The target is elongation factor 1-beta from Methanomicrobiales.

Target sequence: MGEVVVILKIMPESPDVDLEKLQADIRAKVSGIEDMKVEPIGFGLSAIKIAMITEDDEGAGDKIEGLFSQIPGIDRTEIESLNRLL

Starting nanobody, numbered sequentially along the chain: QVQLVESGGALVQPGGSLRLSCAASGFTSRPLAERWYRQAPGKEREWVAGIISSRGRTSYEDSVKGRFTISRDDARNTVYLQMNSLKPEDTAVYYCAALDLAELLSGGDYYYWGQGTQVTVSS

Folding the sequences together gives this model.
Amino acid sequence: MGEVVVILKIMPESPDVDLEKLQADIRAKVSGIEDMKVEPIGFGLSAIKIAMITEDDEGAGDKIEGLFSQIPGIDRTEIESLNRLL
Amino acid sequence: QVQLVESGGALVQPGGSLRLSCAASGFTSRPLAERWYRQAPGKEREWVAGIISSRGRTSYEDSVKGRFTISRDDARNTVYLQMNSLKPEDTAVYYCAALDLAELLSGGDYYYWGQGTQVTVSS
Repeated sequence: MGEVVVILKIMPESPDVDLEKLQADIRAKVSGIEDMKVEPIGFGLSAIKIAMITEDDEGAGDKIEGLFSQIPGIDRTEIESLNRLL
Repeated sequence: QVQLVESGGALVQPGGSLRLSCAASGFTSRPLAERWYRQAPGKEREWVAGIISSRGRTSYEDSVKGRFTISRDDARNTVYLQMNSLKPEDTAVYYCAALDLAELLSGGDYYYWGQGTQVTVSS
């Protein structure tokens, strides 16, 4: 049992998604967020990059996907990296 | 520019104590986690202790548990390693490392390293 920092890339459903509202919705629903920023990815699209701390236990990836799937405006959530904190 | 500077290394007798410091500068925010490593001559660098800055949670390598304590002074952005009951096998160069949240989010190298400080425990 150990804590990890997970870097997530959140892909909005379309360029029309209100990214400020989406960020607020994420902060309201998701605990353990250490930082969150908007990252341009080209062609008028942006992703939201998140650093969050979670327990490194079985099924952590499924729990993260399930949590973000409850938030309107998200097309998909990608785990970019997972790093042990200790 | 990000820098980590260790200090406090010295020559001590077995059973003695030392407190190492790792002062951080140039970070845009508090490092997410800090670690101490050590490297004895002819050996690989090994992890000694770590602290998660946002939670204060600590962890230790088995051979130092109960003897070493990692702590953090947020106001000075400084991490400490209190080393008690020192043994000759603790002789090493001690390095601090810090996990930079900004670098991690950008996909770069997410650890910065200090230059090291020498601890010698005479037999």

The structures here are predicted, and every verdict on binding comes from scoring their interfaces rather than from measurement.

The first design makes the replacement L105V in the nanobody's CDR3. The leucine lies against target I7, D35, K49 and A51, and its backbone hydrogen-bonds to K49. Predicted binding is about the same, so the starting sequence remains the working design. Valine keeps the backbone bond and touches target K37 and K49, which may offset the packing it gives up.

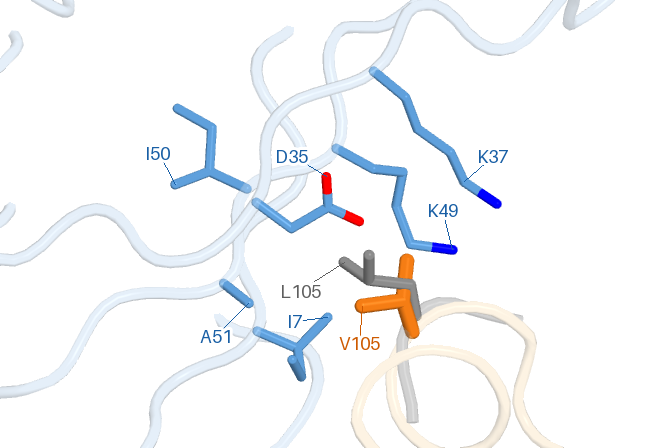
L105V beside target I7, D35, K37, K49 and A51, with the old side chain gray, the new one orange and target residues blue. Dashes in these pictures mark polar contacts in a single prediction; the text goes by what most predictions agree on, which may be fewer bonds.

In CDR2, S59L replaces a serine that rests against L86, the target's last residue. The score is essentially unmoved, and the serine stays. Leucine touches the same L86, while binder R35 loses its hydrogen bond to that residue's backbone, so any gain in nonpolar contact may be cancelled.

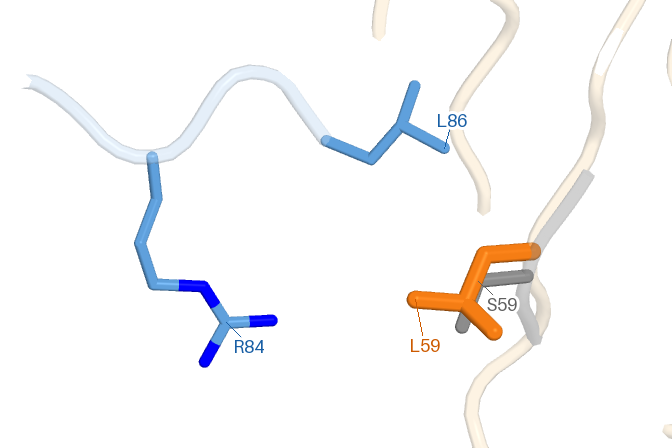
S59L with target R84 and L86.

L104F puts an aromatic ring where a CDR3 leucine meets target V5 and I7. This is predicted to weaken binding and is dropped. The variant cannot be placed reliably on the target, so its contacts are unknown; plausibly this small hydrophobic patch on a strand has no room for the ring.

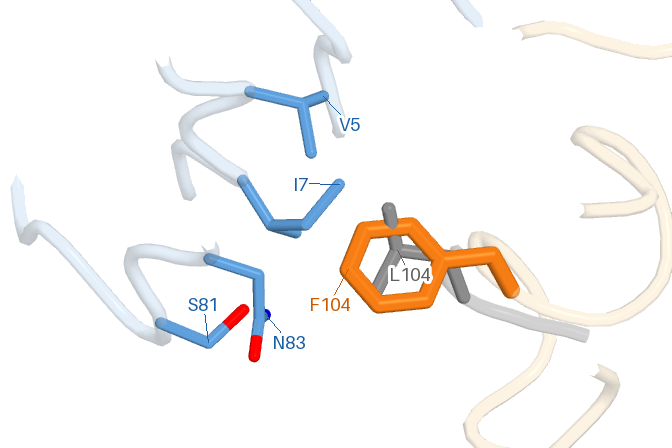
L104F near target V5, I7, S81 and N83.

R55E reverses the charge of a CDR2 arginine that forms a salt bridge with target E3 and leans on I53. The design is inferior by the score, and arginine is retained. No dependable binding geometry emerges, but repulsion is a reasonable guess, since target E3 and E34 both face this loop.

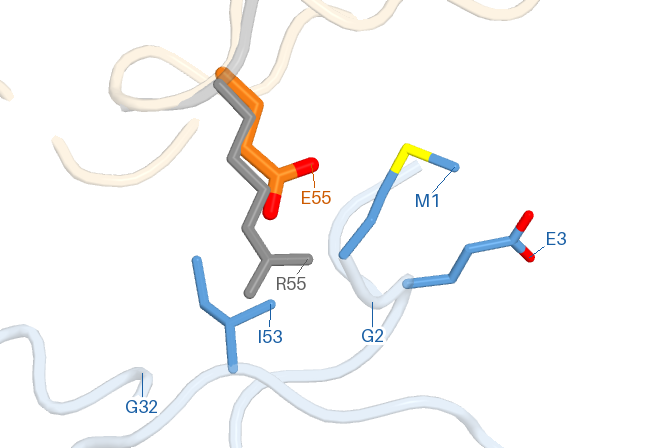
R55E near target E3, G32 and I53.

L32M alters a CDR1 leucine that sits among target V5, E34 and L85. The replacement is expected to hurt and is not kept. With the modelled complex uncertain, I can only suggest that branched leucine fills this spot better than the longer, more flexible methionine.

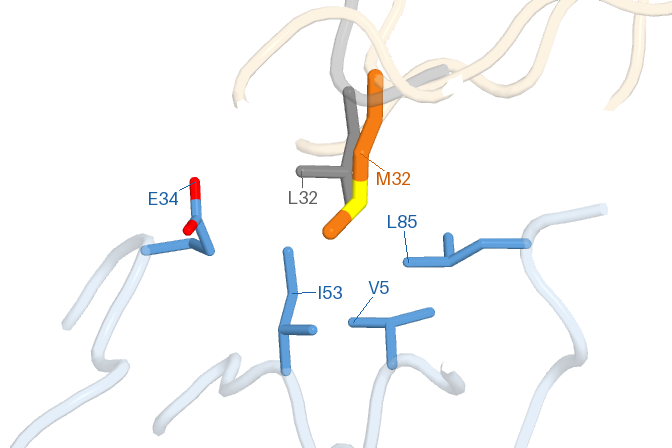
L32M among target V5, E34, I53 and L85.

R55L/L101I changes two loops: binder R55 contacts target E3 and I53, and L101 in CDR3 lies along target E34 and D35. Together they leave predicted binding about level, and the working design stands. L55 only grazes the arginine's partners, I101 adds target A51, and binder Y111 gains a hydrogen bond to the backbone of target L85. Either the salt bridge matters little or these gains cover its loss.

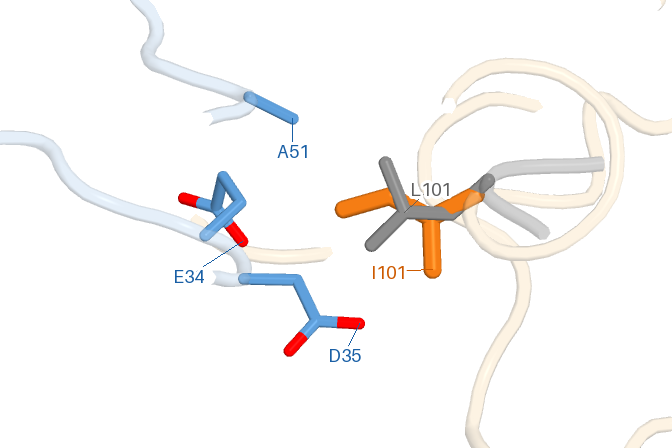
L101I with target E34, D35 and A51.

L104F/L105F enlarges two CDR3 leucines that between them cover target V5, I7, D35, K49 and A51. This nanobody is predicted to bind more weakly and is set aside. Its position on the target is unresolved. Since L104F is unfavorable alone, the result says little about phenylalanine at 105.

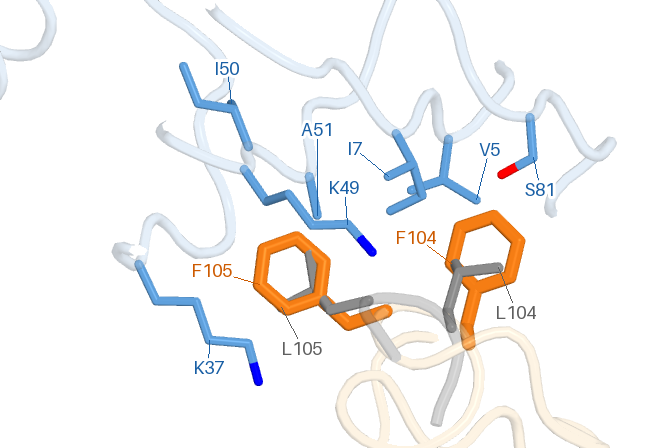
L104F/L105F near target V5, I7, K37, K49 and A51.

Back in CDR2, I52M replaces an isoleucine in contact with target E3, L85 and L86. Methionine is predicted to impair binding, so isoleucine remains. There is no trustworthy pose to inspect, though a compact, branched side chain may support the target's terminal leucines better than a flexible one.

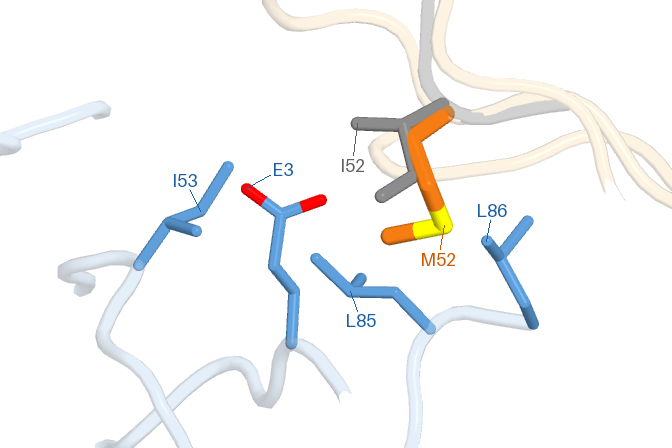
I52M laid onto the working design's pose, with target E3, I53, L85 and L86.

S54R/R55F replaces the binder serine that hydrogen-bonds to target E34, along with the arginine that reaches target E3 and I53. By the score the pair is inferior, and neither is adopted. The prediction settles on no clear arrangement. Loss of the serine's bond or crowding by two bulky side chains could be responsible, and the replacements cannot be judged separately.

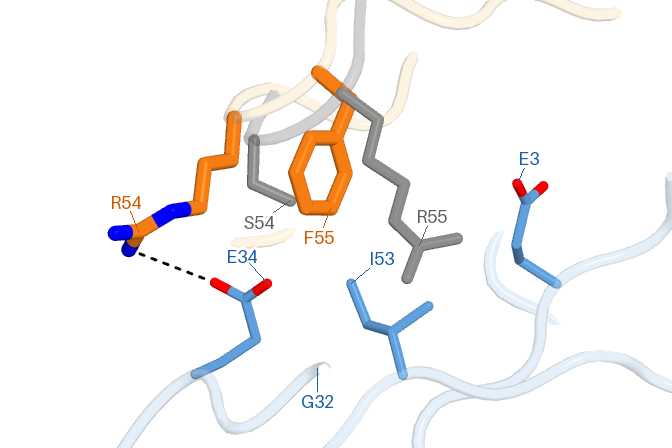
S54R/R55F near target E3, G32, E34 and I53.

L104V shortens the CDR3 leucine that sits on target V5 and I7. It is predicted to strengthen binding, and this becomes the working design. Valine keeps both contacts. Elsewhere, binder R30 gains a salt bridge to target E34 and a hydrogen bond to its backbone, while binder L101 loses its packing against target D35. The smaller side chain may let the nanobody settle a little differently, bringing CDR1 into play.

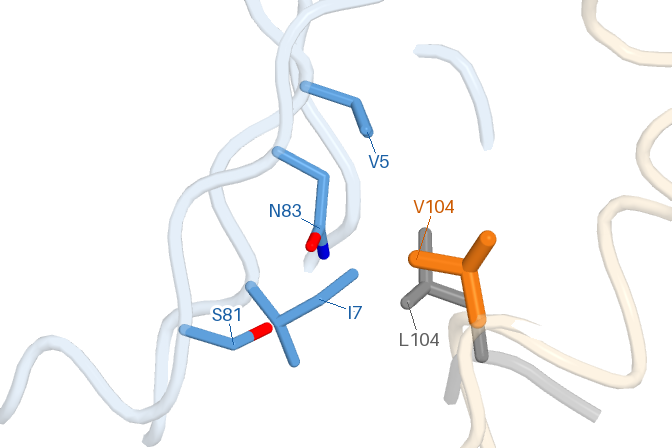
L104V with target V5, I7, S81 and N83.

L101I/D109N alters two CDR3 residues with only faint contacts in this model, L101 with target E34, D35 and A51, and D109 with target N83. The combination is expected to hurt binding and is discarded. I101 packs against E34 and D35, N109 still only brushes N83, and binder L105 picks up target K37. These contacts do not explain the decline.

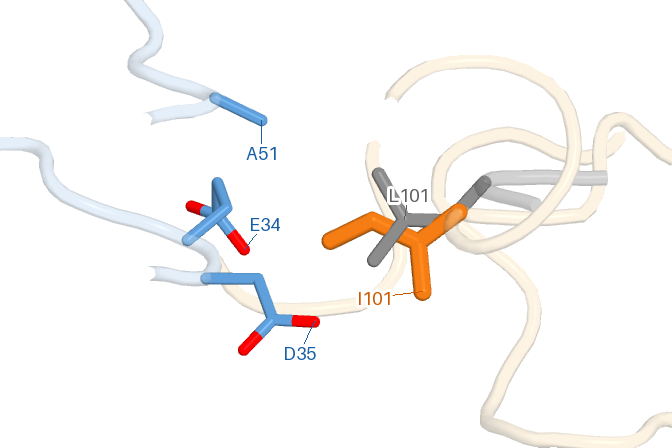
L101I beside target E34, D35 and A51.

Also in CDR3, S106D/Y111W replaces a serine with no consistent target contact and a tyrosine that skims target R84. The result is predicted to bind more tightly, and both replacements enter the working design. D106 forms a salt bridge with target K37, whereas W111 makes only glancing contact with target R84 and L85. The new charge pair is the more obvious explanation, but neither replacement is tested alone.

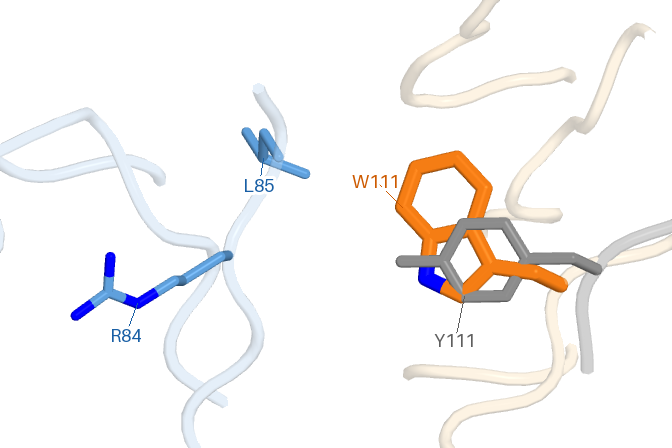
Y111W with target R84 and L85.

R30N/V104L removes the CDR1 arginine bonded to target E34 and restores leucine in place of the valine on target V5 and I7. Predicted binding hardly changes, so the working design keeps R30 and V104. N30 has no lasting contact, L104 covers the same patch, and binder R55 switches its salt bridge from target E34 to E3. That tempers the earlier reading: neither the R30 bonds nor valine at 104 appears essential in this background.

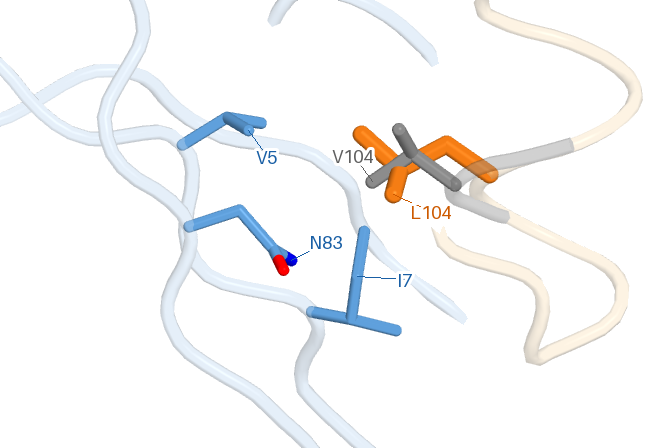
V104L with target V5, I7 and N83.

D109N, now by itself, neutralizes the CDR3 aspartate at the fringe of target N83. This design is superior by the score and is carried forward. N109 hydrogen-bonds to N83 and packs against it, perhaps because an amide can both donate and accept a bond. Its earlier pairing with L101I may have suffered from the isoleucine, or from a loop that lacked D106 and W111.

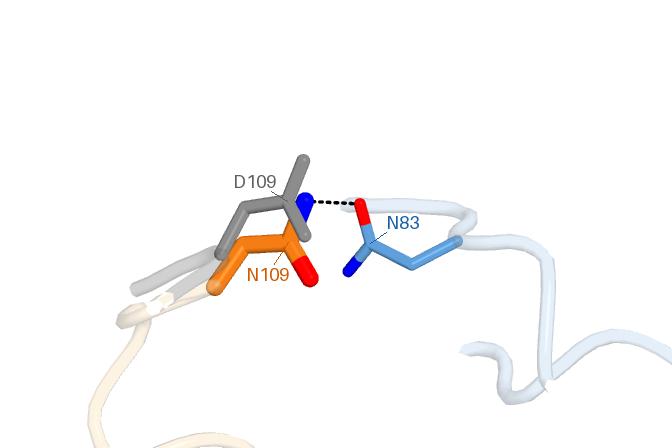
D109N beside target N83.

R35F replaces the CDR1 arginine that hydrogen-bonds to the backbone of target R84, L85 and L86. It is predicted to weaken binding severely, and the arginine stays. The variant has no reliable placement. Phenylalanine cannot donate those hydrogen bonds, so it probably removes an anchor for the target's C-terminal tail.

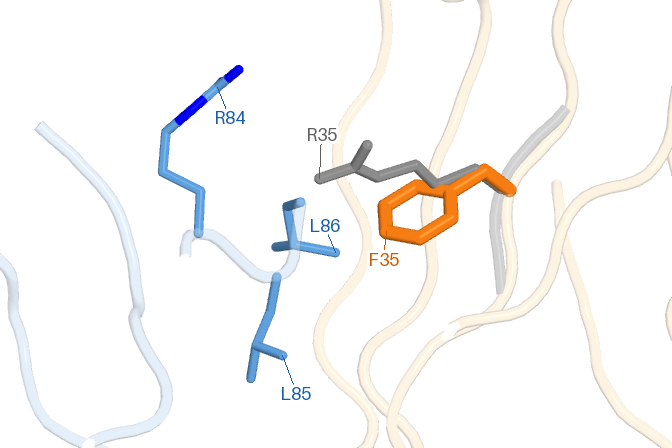
R35F laid onto the working design's pose, with target R84, L85 and L86.

In CDR2, S53W/R55T replaces a serine with no regular target partner and the arginine that now bridges to target E3 and E34 and touches I53. The pair is predicted to improve binding and joins the working design. Neither new residue makes a persistent contact with the target, so direct contacts do not account for the gain. An effect on loop shape is possible, with no way to credit either replacement.

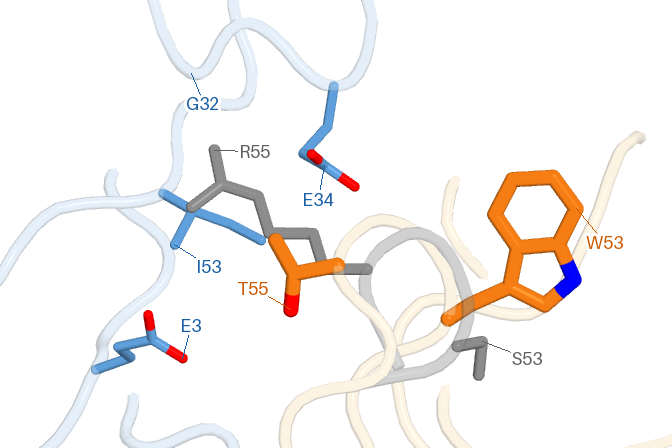
S53W/R55T near target E3, G32, E34 and I53.

The best design overall carries S53W/R55T/L104V/S106D/D109N/Y111W. It is far superior to the start by the score, although confidence in its predicted interface is only moderate.

Final sequence: QVQLVESGGALVQPGGSLRLSCAASGFTSRPLAERWYRQAPGKEREWVAGIIWSTGRTSYEDSVKGRFTISRDDARNTVYLQMNSLKPEDTAVYYCAALDLAEVLDGGNYWYWGQGTQVTVSS

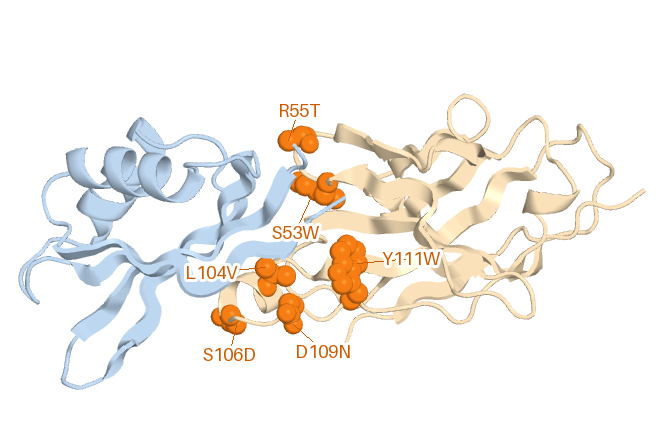
The final complex, with the target pale blue, the binder pale orange and side chains that differ from the start as orange spheres.

The predictions favor a binder that holds the target's C-terminal tail while covering the adjoining strands. At the tail, they favor arginine at binder position 35 to bond with the backbone, and nonpolar surface from L32, A33, W47 and I52 around target L85 and L86. Across the strands, they favor aliphatic side chains in CDR3: valine or leucine at 104 on target V5 and I7, leucine at 101 along target E34 and D35, and leucine or valine at 105 with its backbone bond to target K49.

Around that core, the best model pairs binder R30 and S54 with target E34, binder R57 with target E3 and E55, binder D106 with target K37, and a neutral amide at binder 109 with target N83. Position 55 needs no salt bridge, and the tryptophans at 53 and 111 are supported only as parts of pairs. The predictions argue against glutamate at 55, methionine at 32 or 52, phenylalanine at 104, the bulky S54R/R55F combination and, most strongly, trading the arginine at 35 for phenylalanine.